Fitting a nanobody to a Fis family transcriptional regulator

A small protein surface that mixes oily and charged groups poses two problems at once. A binder has to cover the nonpolar side chains, and it has to supply partners for any polar groups that it takes away from water. The target here was a Fis family transcriptional regulator from Nitrobacteraceae, and the binder was a nanobody with three variable loops, CDR1, CDR2 and CDR3. Every structure and every effect on binding came from a computed assessment of the interface, and none was measured.

Target sequence: MDMFAPSSDPSEVVTMLIGATVHEVERELMLQTLARCDGNRTHAARVLGVSVRTMRNKIRQYSADGADVPAHG

Starting nanobody: QVQLQESGGGLVQAGGSLRLSCAASGTLPGNNIMGWYRQAPGKEREFVAAINTNGYTLYADSVKGRFTISRDNAKNTVYLQMNSLKPEDTAVYYCAVYTFVSGGSKNNLYWGQGTQVTVSS

Computed backbone of the complex, before any changes:
């Protein structure tokens, strides 16, 4: 179980993010999407609507910052 | 490392009230979301309510109007006031804290050990 109920109103969920930085929210969304894609960067990029290159660059940045990046399993 | 301790569970009659508390120990980043989940026997853990550090709240539809979440930021403590309790509210209630960390924590979501709430008809 992640943070919220699956049927939560998106506007209410977004309101819960107030106080976090855009960078913090972006990183969390990208890492959680990657985890749900079993570490498959190509699949996660498609879900997020970004290029595979963008996904790879962001993951490299997060990994350099010490985040626990899901591995392709 | 954040540790969570729930209290306030117990046995109560249908229509009654209980107030749960959960204190977080350790260093808690300023941007966080505290919340409550519950798990009845044989069922999946489900979301109940959440509150962020700015006081915005989110409730599961099944508890809206009956449950109220609040927090004391100075004590890093979250509360759940449960009114008009029903037998279907019977579950183990878990406190949870989600943190937004800058620069690489492996642990963004912390769970308490749970407190039993039993609502008799």
């Amino acid at each position: 179980m992640d943070m919220f109920a699956p049927s939560s109103d998106p506007s209410e969920v977004v309101t819960m993010l107030i106080g976090a930085t855009v960078h913090e929210v972006e990183r969390e969304l990208m890492l959680q999407t990657l985890a749900r894609c079993d570490g498959n960067r190509t699949h996660a990029a498609r879900v997020l609507g970004v290029s595979v290159r963008t996904m790879r660059n962001k993951i490299r940045q997060y990994s350099a910052d010490g985040a626990d990046v899901p591995a392709h399993g | 490392q954040v540790q969570l301790q729930e209290s306030g569970g117990g046995l109560v009659q249908a229509g009654g009230s209980l107030r749960l508390s959960c204190a977080a120990s350790g260093t808690l980043p300023g941007n966080n979301i505290m919340g409550w989940y519950r798990q009845a026997p044989g069922k999946e853990r489900e979301f109940v309510a959440a509150i962020n550090t700015n006081g915005y709240t989110l409730y599961a539809d099944s508890v809206k109007g009956r449950f109220t979440i609040s927090r004391d930021n100075a004590k890093n403590t979250v509360y759940l006031q449960m009114n008009s309790l029903k037998p279907e509210d019977t579950a183990v209630y878990y406190c949870a804290v989600y943190t937004f960390v800058s620069g690489g924590s492996k642990n963004n979501l912390y769970w308490g050990q749970g407190t039993q709430v039993t609502v008799s008809s």

Residues are numbered sequentially along each chain, not by an antibody scheme. Each variant was made from the best design so far, called the reference, and compared with it. The starting nanobody could not be placed reliably on the target, so its contacts were unknown.

The first variant, Y98F/K106D, removed a hydroxyl and reversed a charge in CDR3. With these mutations applied, predicted binding to the target was reduced. The variant had no dependable placement either, so the cause stayed open.

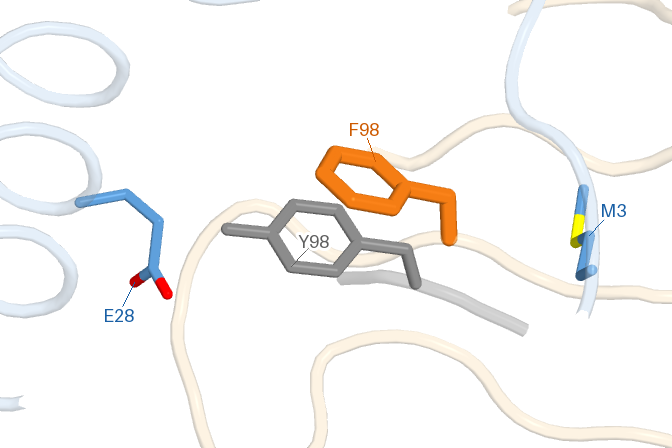
Y98F with target Met3 and Glu28, the old side chain in gray, the new one in orange and target residues in blue. Dashes in these pictures mark polar contacts in a single prediction; the text follows the consensus of the predictions, so the two can differ.

N52L/N54H replaced two small CDR2 amides with a branched hydrocarbon and an imidazole ring. Introducing the pair was predicted to lower binding. Leucine cannot make asparagine's side-chain hydrogen bonds, but no trustworthy structure showed whether that mattered.

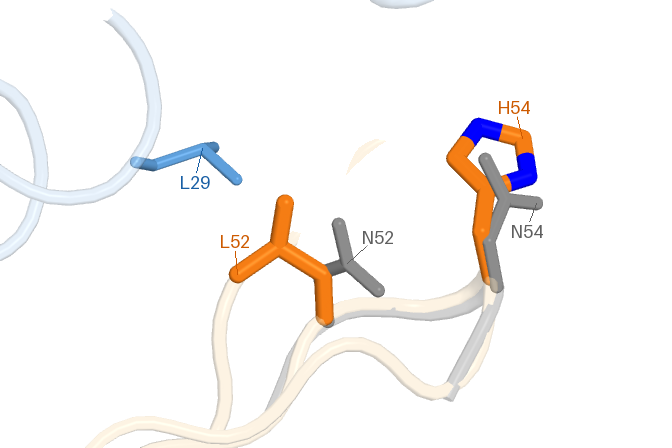
N52L/N54H with target Leu29, the old binder overlaid on the new pose.

F100N/G103K traded a CDR3 aromatic ring for an amide and put a long cation in place of glycine. This left the modelled hold on the target looser than the reference's, with no reliable contacts to explain it.

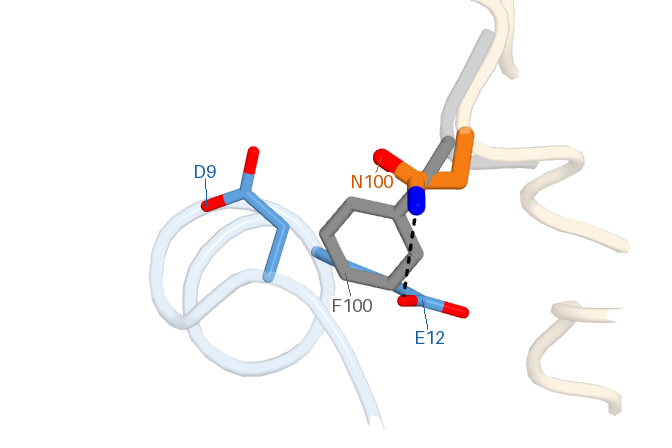
F100N in an overlay, with target Asp9 and Glu12.

I33L/V101Y moved a side-chain branch in CDR1 and added a phenol ring to CDR3. With both present, the binder's hold was expected to loosen. Its position remained uncertain, and neither mutation could be singled out.

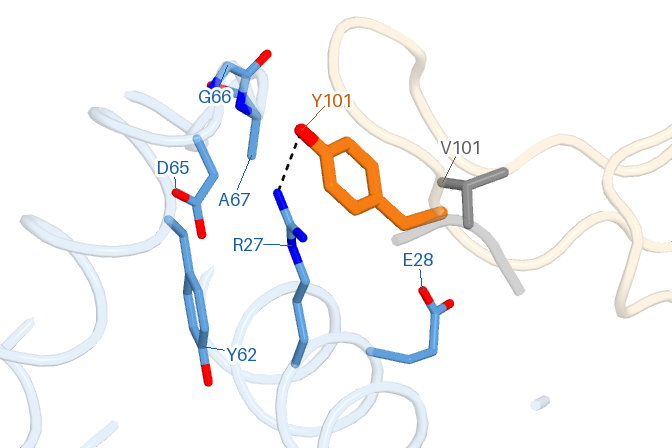
V101Y with target residues including Arg27, Glu28, Tyr62 and Asp65.

N52E/G104I brought an acid into CDR2 and a bulky, branched residue into CDR3. Relative to the reference, it weakened the computed association. Isoleucine restricts a backbone far more than glycine does, though no settled structure tied the result to that.

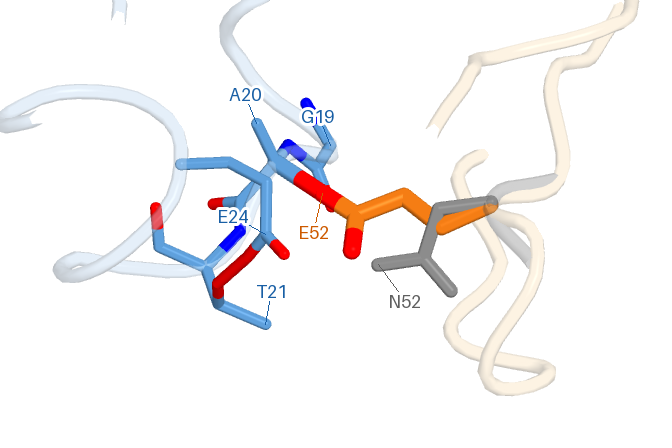
N52E in an overlay, with target Gly19, Ala20, Thr21 and Glu24.

N52K/Y98W/G103R/G104E added three charged side chains and enlarged a CDR3 ring. With all four applied, binding was predicted to be reduced. Again there was no credible arrangement to interpret.

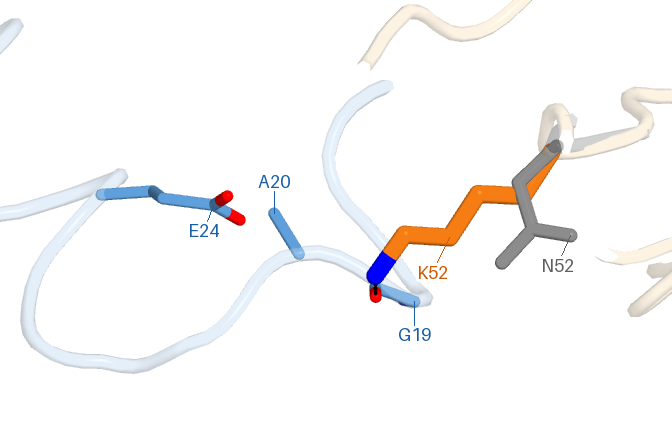
N52K in an overlay, with target Gly19, Ala20 and Glu24.

A50Q/L109Y put larger, more polar side chains into CDR2 and CDR3. Introducing them lowered predicted binding, for reasons the uncertain structure could not reveal.

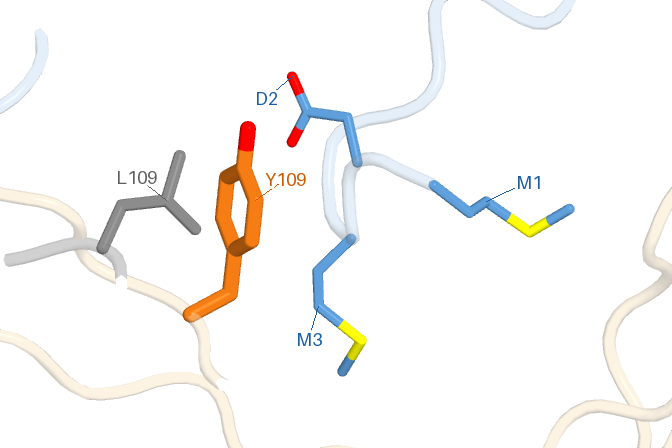
L109Y with target Met1, Asp2 and Met3.

L58F/S102L added nonpolar bulk to the same two loops. It left the computed hold looser and the placement unresolved. Extra oily surface at these positions was apparently not enough, and the starting design remained the reference.

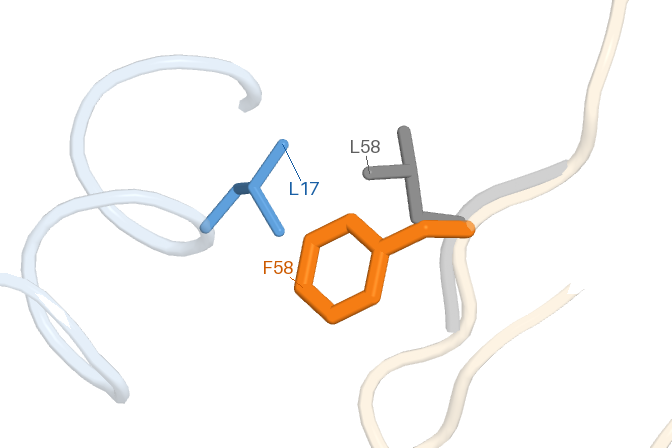
L58F in an overlay, with target Leu17.

G30R/N54E/S105P/K106S added a cation to CDR1 and an acid to CDR2, while stiffening CDR3 and removing its lysine. Provided all four were present, the hold was predicted to tighten, and this variant became the reference. The binder now had a well-defined position. Its Glu54 lay against target Ile18 and Gly19, its Pro105 and Ser106 grazed target Asp68, and its Arg30 found no consistent partner. The Glu54 packing or a more ordered CDR3 may have helped, but the credit belonged to the set.

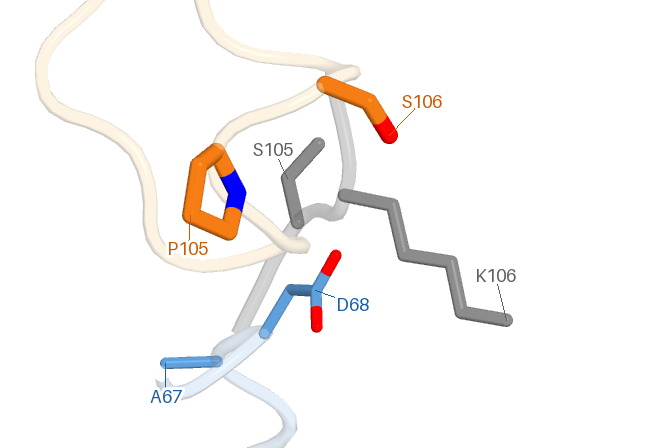
S105P/K106S in an overlay, with target Ala67 and Asp68.

N31L/L58Y changed two contact residues. In CDR1, Asn31 had rested on target Ala20 and hydrogen-bonded to Glu24, while in CDR2, Leu58 had packed against target Phe4 and Glu12. Relative to the reference, the pair weakened the modelled association. The defined placement disappeared, perhaps because tyrosine was too bulky at position 58 or leucine was ill suited to a spot beside an acid.

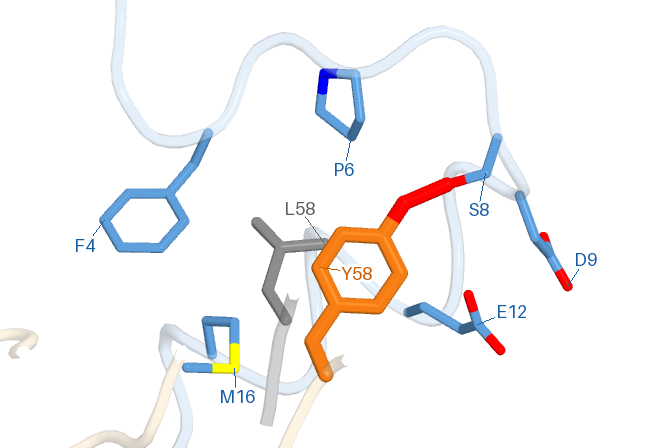
L58Y with target residues including Phe4, Glu12 and Met16.

A50P/Y56F/L58V/P105M mainly altered CDR2. Binder Ala50 had touched target Phe4, Tyr56 had covered target Thr15 and Ile18, and Leu58 had met target Phe4 and Glu12. In CDR3, Pro105 had only brushed target Asp68. With these mutations applied, computed binding was reduced. No new contacts could be trusted, but disturbing both CDR2 neighbors of target Phe4 was one plausible cost.

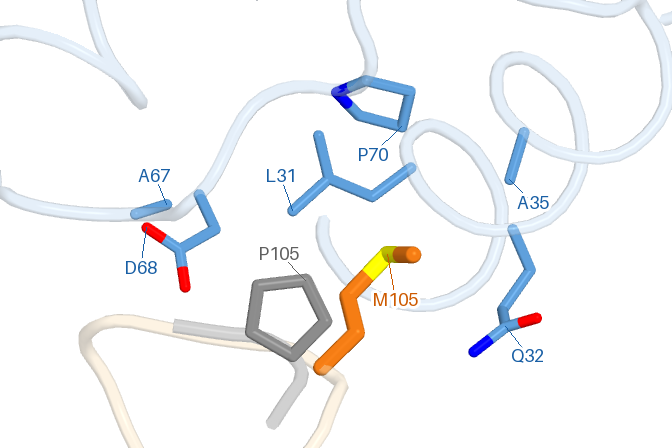
P105M with target residues including Leu31, Gln32 and Asp68.

I51L/N52Q/Y98R/S102P spanned CDR2 and CDR3. Binder Asn52 had hydrogen-bonded to the backbone of target Met16 and Ile18, and Tyr98 had packed against target Met3 and Glu28, hydrogen-bonding to the latter. Binder Ile51 had skimmed target Met16, and Ser102 had skimmed target Arg27 and residues 65 to 67. Introducing the four mutations was expected to lower binding. The placement became uncertain. Glutamine may have been too long for the backbone bonds, and arginine, although attracted to acids, may have been a poor substitute for a ring.

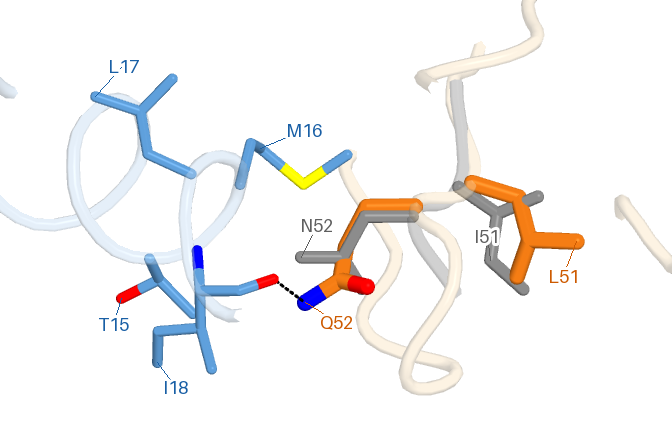
I51L/N52Q with target Thr15, Met16, Leu17 and Ile18.

L58S/F100V shrank binder Leu58, which had lain on target Phe4 and Glu12, and Phe100, which had lain on target Leu17 and Ala20. It left the predicted hold about as it was and was not carried forward. The binder shifted, with Ser58 hydrogen-bonding to target Glu12 and Val100 meeting target Phe4 and Leu17. Binder Arg30 gained a bond to the target's Gly19 backbone and a salt bridge to its Glu24, which binder Val101 also touched. In exchange, binder Ile33, Tyr37 and Phe47 lost contacts with target Met3, Asp2 and Phe4, respectively. Gains and losses seemed to cancel.

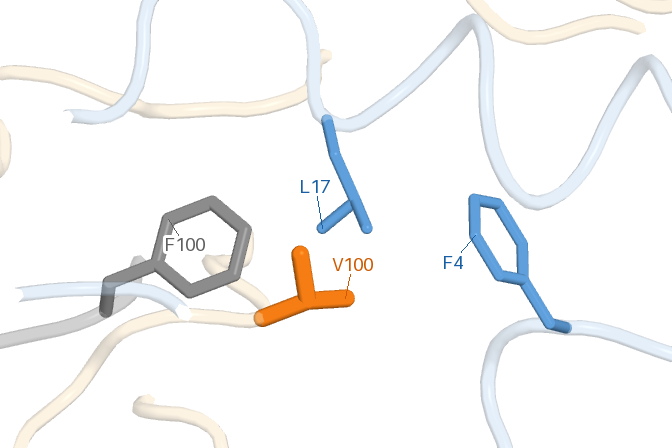
F100V in an overlay, with target Phe4 and Leu17.

G104P/P105A moved the CDR3 proline back one place. Both old residues had lightly touched target Asp68, and Gly104 had also brushed target Ala67. With the pair present, the hold was expected to stay about the same, so the reference was kept. Binder Pro104 settled against target Asp68 and Ala105 grazed target Glu28 and Gln32, while Ala50 lost target Phe4. This stretch evidently tolerated proline at either position.

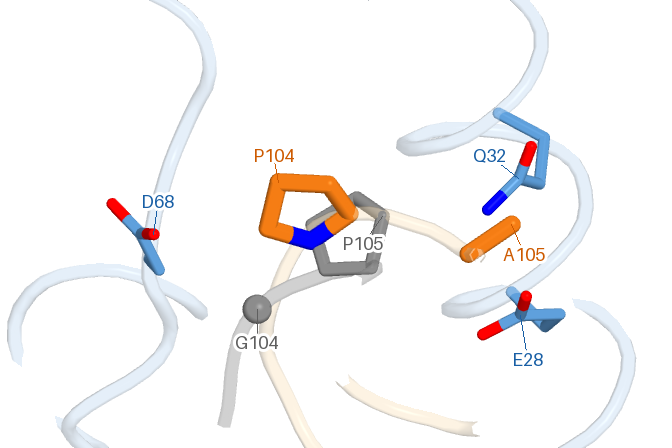
G104P/P105A in an overlay, with target Glu28, Gln32 and Asp68.

N31D/I33L made two size-preserving changes in CDR1. Asn31 had touched target Ala20 and hydrogen-bonded to Glu24, and Ile33 had nestled among target Met3, Phe4 and Met16. Relative to the reference, the pair greatly weakened the predicted association. No reliable placement remained. Aspartate probably put a negative charge beside target Glu24, and leucine's different branching may have fitted the nonpolar cluster poorly, but the two effects were not separated.

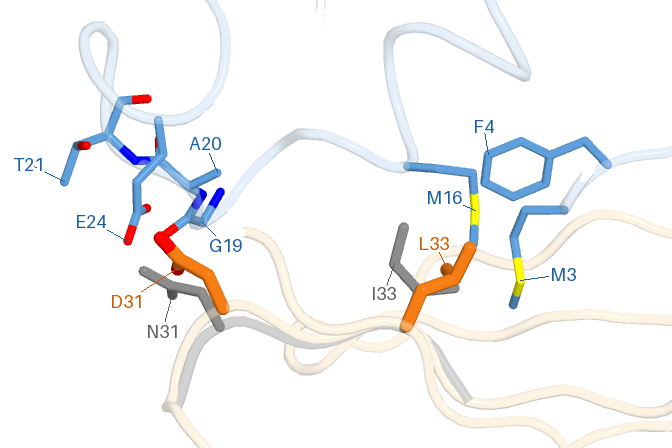
N31D/I33L overlaid on the earlier pose, with target residues including Met3, Phe4, Met16, Ala20 and Glu24.

N31A/V101R removed that same amide beside target Ala20 and Glu24 and replaced CDR3 Val101, which had only just reached target Arg27. With both applied, modelled binding was enhanced, and the variant became the reference. Binder Ala31 kept the contact with target Ala20, and Arg101 still only grazed target Arg27. Elsewhere, binder Asn108 gained a hydrogen bond to target Glu28, while Ile33 lost target Met3. The bond to Glu24 thus appeared dispensable. A preference for a small, uncharged residue at position 31 would fit all three substitutions there, though each came with another mutation.

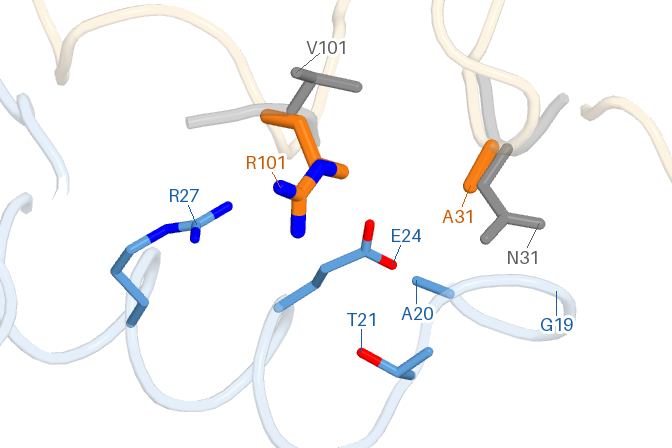
N31A/V101R with target residues including Ala20, Glu24 and Arg27.

I51R/N52H enlarged two CDR2 neighbors. Ile51 had made marginal contact with target Met16, whereas Asn52 had hydrogen-bonded to the backbone of target Thr15, Met16 and Ile18. Introducing the pair was predicted to lower binding sharply, and the binder lost its defined position. Backbone hydrogen bonds demand precise distances and angles, which histidine probably could not reproduce. Arginine at position 51 may also have disturbed the loop.

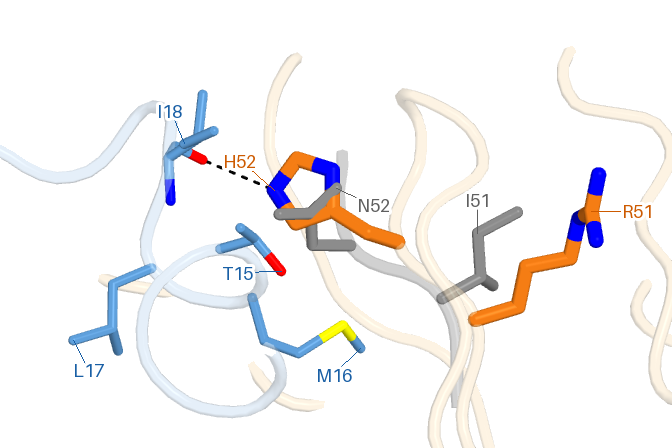
I51R/N52H with target Thr15, Met16, Leu17 and Ile18.

G103T/N108S placed two small hydroxyl side chains in CDR3. Gly103 had skirted target Gly66, Ala67 and Asp68, and Asn108 had hydrogen-bonded to target Glu28. The pair left the computed hold much tighter and was carried forward. Thr103 packed against target Asp65, and Ser108 kept the bond to target Glu28. Binder Tyr98 reached target Met1, and the Ser102 backbone bonded to target His23. Binder Phe100 gained target Glu28 while giving up target Glu24 and a backbone hydrogen bond to Arg27. The loop probably seated better as a whole, with neither mutation isolated as the cause.

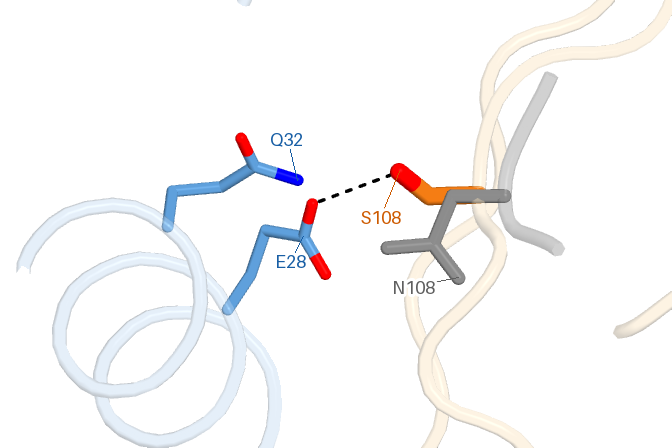
N108S with target Glu28 and Gln32.

That variant was the best overall, with a confidently modelled interface and far better predicted binding than the start. It carried G30R/N31A/N54E/V101R/G103T/S105P/K106S/N108S.

Final nanobody: QVQLQESGGGLVQAGGSLRLSCAASGTLPRANIMGWYRQAPGKEREFVAAINTEGYTLYADSVKGRFTISRDNAKNTVYLQMNSLKPEDTAVYYCAVYTFRSTGPSNSLYWGQGTQVTVSS

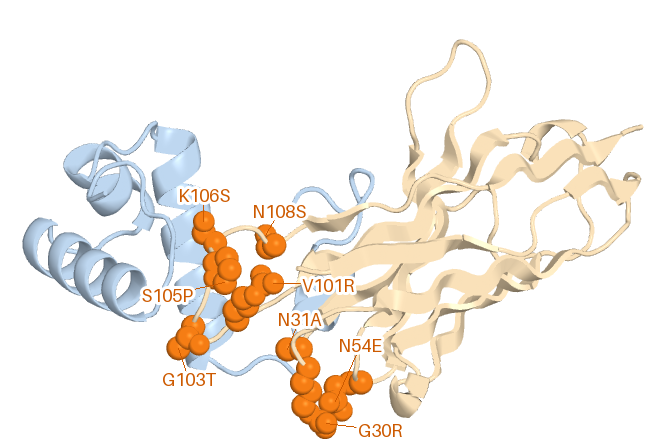
The final complex, with the target in pale blue, the binder in pale orange and the side chains that differ from the start as orange spheres.

The predictions favored nonpolar and aromatic cover for the target's N-terminal residues and its stretch from Thr15 to Ala20. Binder Ile33, Tyr56, Leu58, Tyr98 and Phe100 supplied it, helped by Ala31, Glu54 and the framework residues Tyr37 and Phe47. They also favored uncharged hydrogen-bonding groups: the short amide of Asn52 and the hydroxyl of Tyr37 for the target backbone, and the hydroxyls of Tyr98 and Ser108 for target Glu28. In CDR3, compact residues from Ser102 to Ser106 suited the surface formed by target His23, Arg27 and Asp65 to Asp68.

The predictions disfavored every variant that replaced binder Ile33, Asn52 or Tyr98, along with those carrying aspartate or leucine at 31, an aromatic ring at 58 or a long cation at 103. Because mutations always came in groups, these preferences remained inferences. Taken together, they favored keeping the nonpolar cover and backbone hydrogen bonds intact, and tuning positions 31, 103 and 108 with small, uncharged side chains.